Engineer: The target is large ribosomal subunit protein uL29 from Ruminiclostridium cellulolyticum.

Target sequence: MKASEIREKDIVELNKELGELKSELFKLRFQLATNQLENPMKLKDVKKSIARVKTIIREKELSGNNK

Starting minibinder sequence: SMSEKEFMKELKRMIERKARVIAKRLLKEGRLDASEEEIEELNEEVDPDDEDEVEGVDVDSLEFSDLYDRAWLIAADREINRLVPEWLEELRAQ

Computed backbone of the complex, before any changes:
């Protein structure tokens, strides 16, 4: 998900998506440990999405609450 | 041995509890910039059942949220890699 798309959402929506991304990351790591994950790049993509969402949440909070 | 659904649920709960203990300790000690190595060492030390023993921590703060997420990522990686193979062996032994 691109940073520009993430910035269009408010903090409440972003925190909800962050929770969903964390659940997906747990599931993917579990699949990798059980040799059920065919594409390990999915882990990298989810980790990148988590990092982007967290960065933008932090930016919104520092710039004066969730605008 | 536990079913996959039950095992995933208990593993996730244990990881979340560990991450909260780690984050509470770090925040209380003012170690907001703890390294990954320091967090990994704490993950080896903490007991998830000690979650309620750390008091006086503002769990609604941004600092706690950041420490929790950092601890969660490390605990998830370590505990999944350690416990899933053990669980799989238990299934084969049945």
């Amino acid at each position: 998900m691109k940073a520009s798309e993430i910035r269009e959402k408010d903090i409440v929506e972003l925190n909800k998506e962050l929770g969903e991304l964390k659940s997906e990351l747990f599931k993917l790591r579990f699949q990798l440990a059980t040799n059920q994950l065919e594409n390990p790049m999915k882990l990298k993509d989810v980790k990148k999405s988590i990092a982007r969402v967290k960065t933008i949440i932090r930016e919104k909070e520092l710039s004066g609450n969730n605008k | 041995s536990m079913s996959e659904k039950e095992f995933m649920k208990e593993l996730k709960r244990m990881i979340e509890r560990k991450a909260r203990v780690i984050a509470k300790r770090l925040l209380k000690e003012g170690r907001l910039d703890a390294s990954e190595e320091e967090i990994e060492e704490l993950n080896e030390e903490v007991d998830p059942d000690d979650e309620d023993e750390v008091e006086g921590v503002d769990v609604d703060s941004l600092e706690f949220s950041d420490l929790y997420d950092r601890a969660w990522l490390i605990a998830a990686d370590r505990e999944i890699n350690r416990l899933v193979p053990e669980w799989l062996e238990e299934l084969r032994a049945q």

Analyst: All structures and outcomes here are computed predictions, with no experimental confirmation.

Engineer: Is binding preserved in a binder mutant with Met8Lys, Leu62Val and Glu86Ala?

Analyst: Yes, predicted binding is essentially preserved. In the binder's first helix, Met8 lies against target Phe26 and Phe30, whereas lysine keeps only Phe30. In the third helix, Val62 meets target Glu61 as leucine does, and position 86 has no steady contact either way. Binder Asp77 gains a salt bridge to target Arg29, which may offset losses such as the contact of binder Leu11 with Phe30. The starting sequence remains the working design.

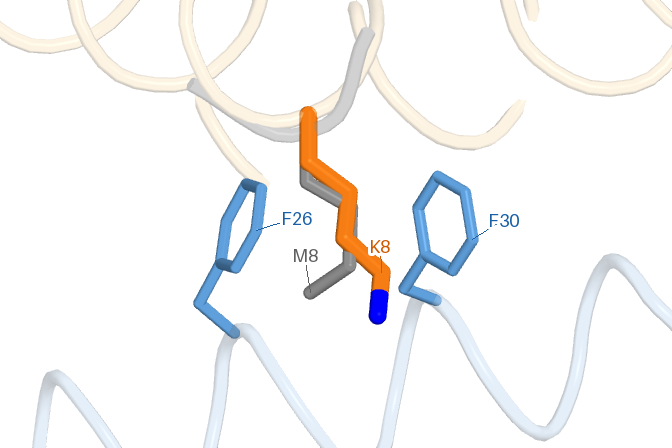
Met8Lys beside target Phe26 and Phe30, with the old side chain gray, the new one orange and target residues blue. Dashes in these pictures mark polar contacts in a single prediction; the text goes by what most predictions agree on, which may be fewer bonds.

Engineer: Suppose someone swaps in Leu62Glu and Asp69Tyr. Is that an upgrade?

Analyst: No, the prediction is more of a wash, so neither is kept. Binder Asp69, in the third helix, forms salt bridges with target Lys22 and Lys54. Tyrosine gives those up but rests against both lysines and target Ile50. Glu62 brings a like charge near target Glu61, while binder Asp77 and Asn81 gain polar contacts with target Arg29. Gains and costs may cancel.

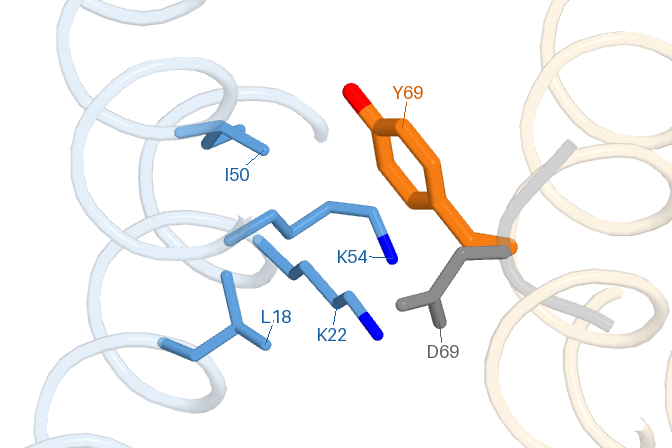
Asp69Tyr with target Leu18, Lys22, Ile50 and Lys54.

Engineer: Leu73Gln with Val84Asp: good idea or bad idea for binding?

Analyst: Bad idea; predicted binding drops sharply, and the pair is discarded. In the working design's third helix, Leu73 makes a backbone hydrogen bond with target Arg29, and Val84 sits against target Phe30 and Ala33. The mutant cannot be placed reliably, so its contacts are unknown. A carboxylate on that nonpolar patch is a plausible cost, but the two replacements cannot be separated.

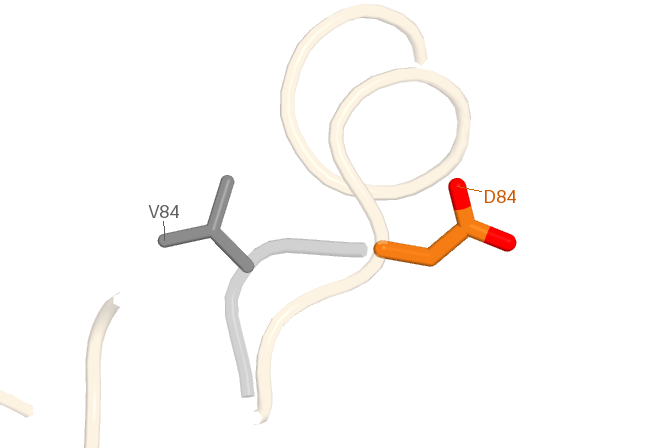
Val84Asp, with the old binder laid onto the new pose and no target residue close enough to draw.

Engineer: Is Asp69Trp predicted to strengthen or weaken binding?

Analyst: Neither; predicted binding stays about the same, and Asp69 stays. Tryptophan trades the salt bridges for packing against target Lys22, Ile50 and Lys54. Lysine has a long hydrocarbon stem beneath its charged tip, which may explain why this site accepts either an acid or an aromatic ring. Binder Asp66 also picks up a salt bridge to Lys54.

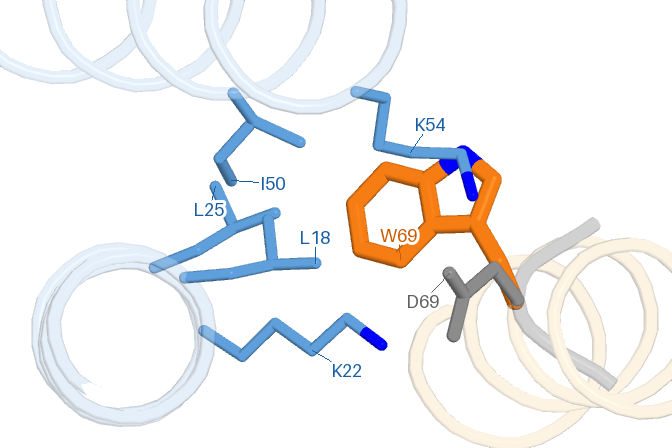
Asp69Trp among target Leu18, Lys22, Leu25, Ile50 and Lys54.

Engineer: If the binder carries Leu11Trp, does its binding get stronger?

Analyst: No, it is expected to weaken greatly, so Leu11 stays. This first-helix leucine touches both target Phe26 and Phe30, and with tryptophan no dependable bound arrangement emerges. Since both side chains are hydrophobic, the likely problem is fitting a bulky double ring into a space suited to leucine.

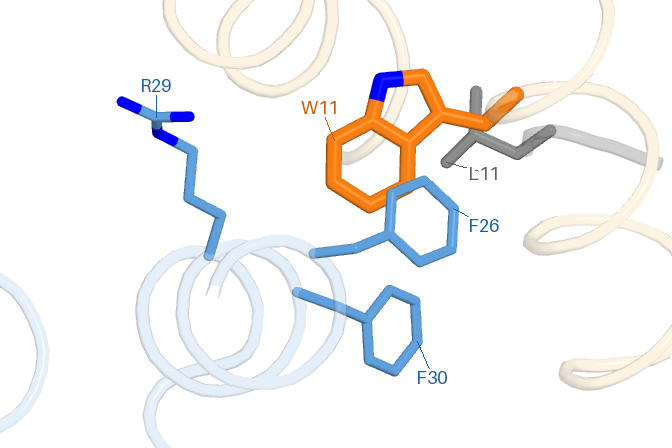
Leu11Trp with target Phe26, Arg29 and Phe30.

Engineer: How is binding affected by Phe7Leu and Asp47Lys?

Analyst: Positively in the prediction, though only slightly. Position 7, in the binder's first helix, contacts target Phe30 with either side chain, and loop position 47 has no steady contact before or after. Binder Lys12 loses its hydrogen bond to target Ser23. The contacts don't explain the gain, but both replacements enter the working design.

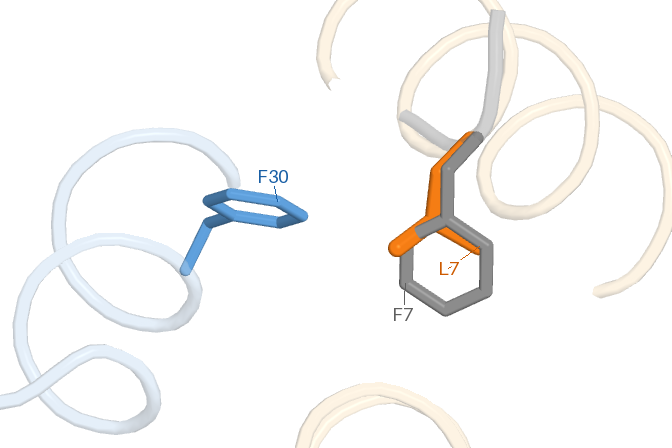
Phe7Leu beside target Phe30.

Engineer: Is binding preserved in the mutant with Asp69Ser and Ile80Trp?

Analyst: No, predicted binding is greatly reduced, and neither is kept. Binder Ile80, in the third helix, fits against target Phe26 and Arg29, while Asp69 pairs with the target lysines. The mutant has no trustworthy placement. Tryptophan may crowd position 80, and serine offers neither a charge nor a broad packing surface, so either or both could be responsible.

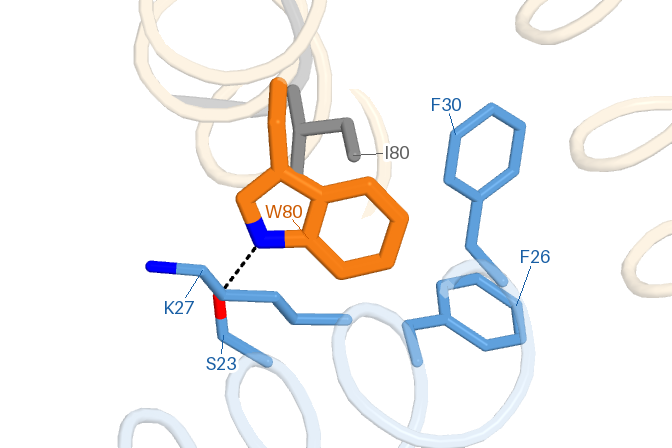
Ile80Trp, with the old binder laid onto the new pose, near target Ser23, Phe26, Lys27 and Phe30.

Engineer: Suppose Leu11Met and Val84Leu go in together. Is that an upgrade?

Analyst: No, a large predicted downgrade, leaving the working design unchanged. Binder Leu11 and Val84 reach target Phe30 from different helices, with Leu11 also touching target Phe26 and Val84 touching target Ala33. How the mutant sits is uncertain. Both replacements stay hydrophobic but lengthen the side chain, which suggests that shape matters at one or both positions.

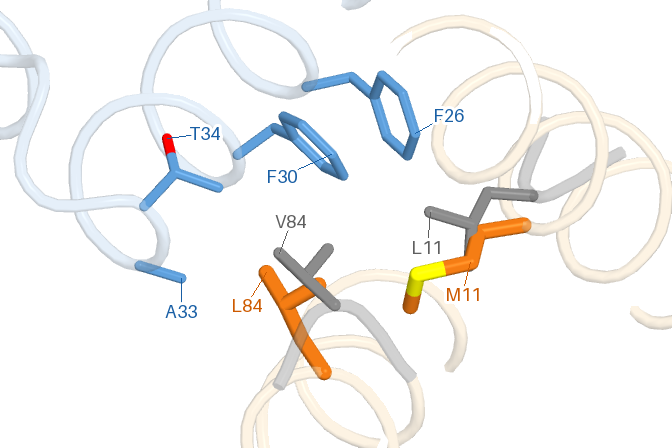
Val84Leu and Leu11Met with target Phe26, Phe30, Ala33 and Thr34.

Engineer: Asp52Glu: good idea or bad idea?

Analyst: Neither, really. Predicted binding holds steady, and Asp52 stays. The replacement preserves the charge in a binder loop, and neither acid makes lasting contact with the target. A salt bridge appears between binder Asp66 and target Arg58, without evident benefit.

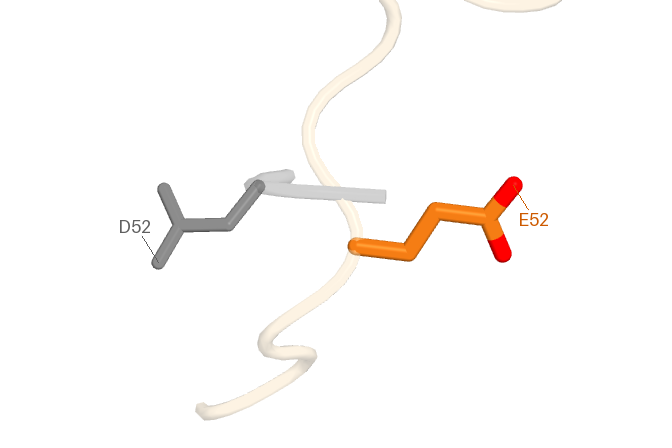
Asp52Glu, with no target residue near enough to draw.

Engineer: Are Leu62Tyr and Asp69Tyr together predicted to strengthen or weaken binding?

Analyst: Neither; predicted binding is about the same, so they aren't carried forward. Tyr62 keeps leucine's contact with target Glu61 and adds target Arg58. Tyr69 again exchanges salt bridges for packing against target Lys22, Ile50 and Lys54. Binder Glu63 also pairs with Arg58, so extra contacts in this region need not bring a gain.

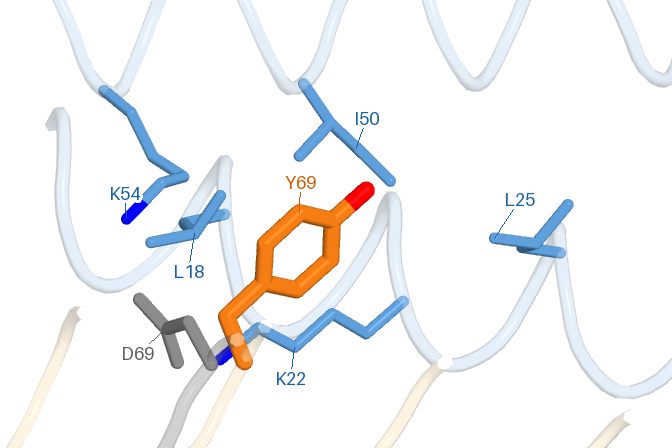
Asp69Tyr among target Leu18, Lys22, Leu25, Ile50 and Lys54.

Engineer: If the binder carries Lys12Phe, Lys47Asp and Asn81Asp, does binding get stronger?

Analyst: No, modelled binding stays about the same, and the working design stands. Phe12, in the first helix, leans on target Phe26 as lysine does, and restoring Asp47 creates no steady contact. Asp81, in the third helix, gains a salt bridge to target Arg29 where asparagine has no stable partner. Binder Asp69 loses its bridge to target Lys54, possibly balancing that.

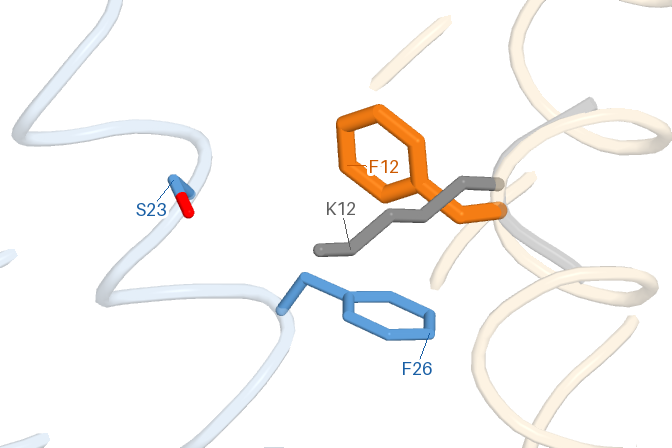
Lys12Phe beside target Ser23 and Phe26.

Engineer: How is binding affected by Asp69Trp in the current working design?

Analyst: It isn't, really, according to the prediction, so Asp69 remains. The ring covers target Leu18, Lys22, Ile50 and Lys54, and binder Glu16 forms a salt bridge with Lys22. These contacts seem to be worth roughly as much as the aspartate bridges they replace.

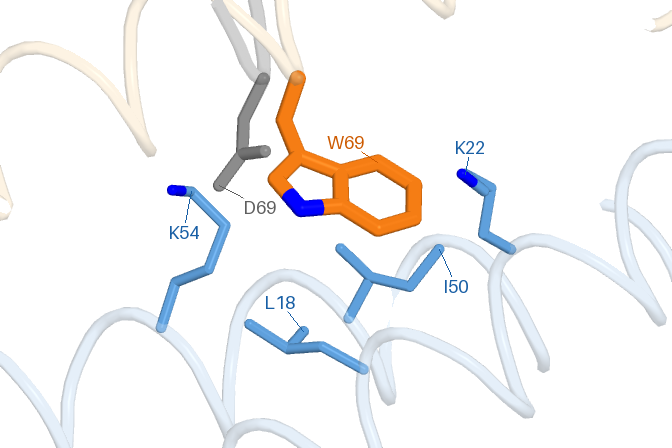
Asp69Trp with target Leu18, Lys22, Ile50 and Lys54.

Engineer: Is binding preserved in the Ala76Leu mutant?

Analyst: Preserved and improved, as predicted, so Leu76 joins the working design. Alanine at this third-helix position has no steady target contact, while leucine reaches target Leu25, Phe26 and Arg29. Neighbouring binder Trp72 shifts its contact from Phe26 to Leu25. The larger nonpolar side chain probably fills a gap over a hydrophobic surface, with no salt bridge to give up in return.

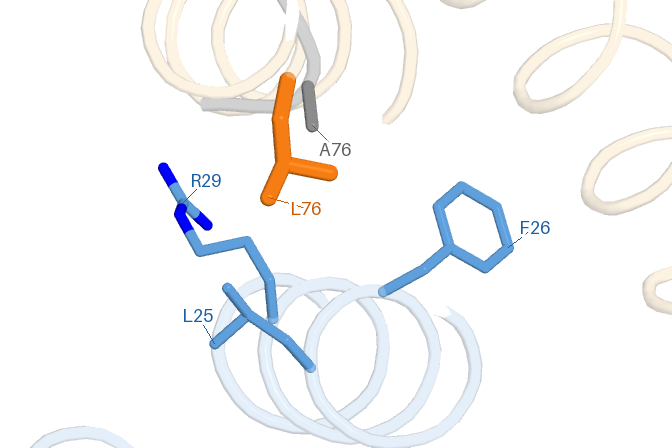
Ala76Leu with target Leu25, Phe26 and Arg29.

Engineer: Suppose someone swaps in Ile80Asp. Is that an upgrade?

Analyst: No, a severe downgrade in predicted binding, and it is rejected. Isoleucine touches target Phe26 and Arg29. Aspartate loses Phe26 but stays against Arg29 and forms a salt bridge with it. Stripping water from a charge beside a hydrophobic patch probably costs more than that bridge repays.

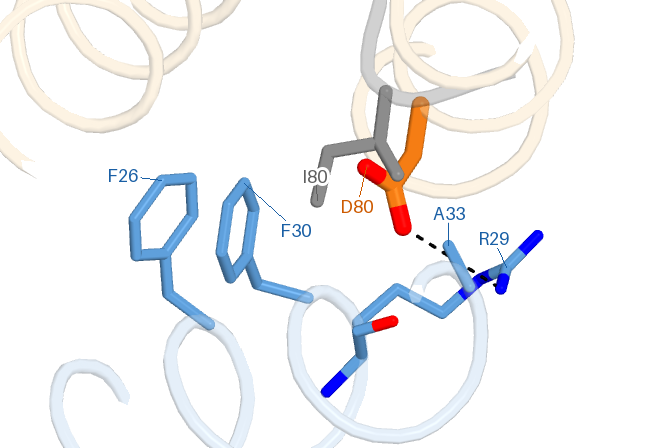
Ile80Asp with target Phe26, Arg29, Phe30 and Ala33.

Engineer: Asp69Trp, Leu73Met and Ile80Val: good idea or bad idea?

Analyst: Good idea; predicted affinity rises slightly, and all three enter the working design. Trp69 replaces salt bridges with packing on target Leu18, Lys22, Ile50 and Lys54, while binder Glu16 and Tyr68 gain polar contacts with Lys22. Leu73 only grazes target Leu25, whereas flexible Met73 settles against it and Ile50. Val80 keeps target Arg29 but loses target Phe26, suggesting that aspartate's trouble there is more its charge than the missing contact. Asp69Trp alone is neutral in earlier designs and the others are not isolated, so no single replacement earns the credit.

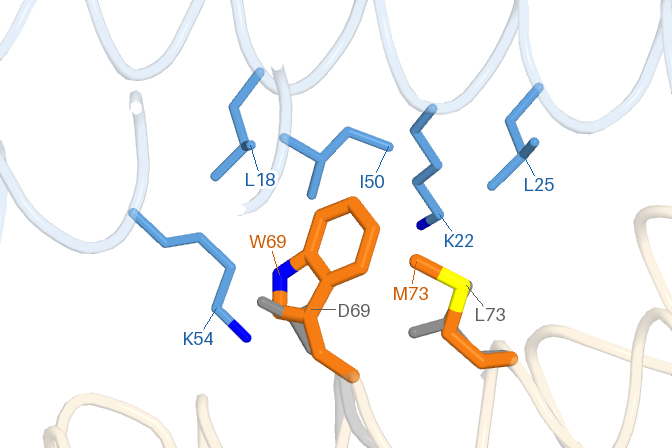
Asp69Trp and Leu73Met with target Leu18, Lys22, Leu25, Ile50 and Lys54.

Engineer: Which design is best overall?

Analyst: This working design, carrying Phe7Leu, Asp47Lys, Asp69Trp, Leu73Met, Ala76Leu and Ile80Val. Its predicted binding is far better than the starting binder's, and its interface is modelled with confidence.

Final sequence: SMSEKELMKELKRMIERKARVIAKRLLKEGRLDASEEEIEELNEEVKPDDEDEVEGVDVDSLEFSDLYWRAWMIALDREVNRLVPEWLEELRAQ

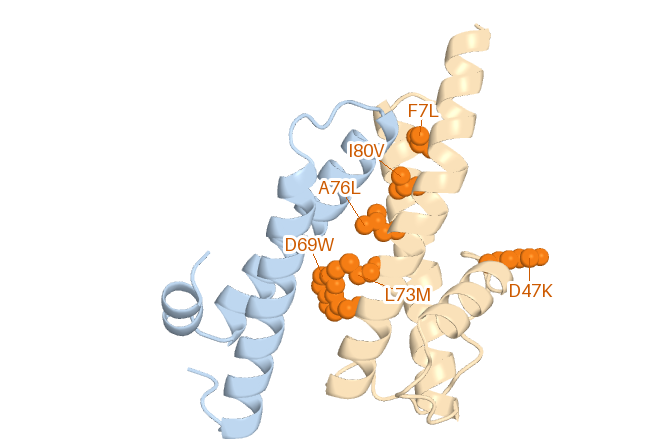
The whole final complex, with the target pale blue, the binder pale orange and side chains that differ from the start as orange spheres.

Engineer: What does this target want from a binder?

Analyst: The predictions favor closely fitted nonpolar side chains over target Leu25, Phe26 and Phe30. Binder Leu7, Met8, Leu11 and Ile15 supply them from the first helix, and Trp72, Met73, Leu76 and Val84 from the third. Leucine at 76 has the clearest support, as the only replacement that helps on its own. Binder position 80 suits isoleucine or valine against target Arg29, whose polar partners are binder Asp77 and Asn81. Near target Lys22 and Lys54 there is more freedom, with binder position 69 accepting aspartate, tyrosine or tryptophan.

The predictions disfavor tryptophan at binder position 11 and aspartate at 80, even with its salt bridge. Methionine at 11, serine at 69, glutamine at 73, tryptophan at 80, and aspartate or leucine at 84 also call for caution, though each appears only alongside another replacement.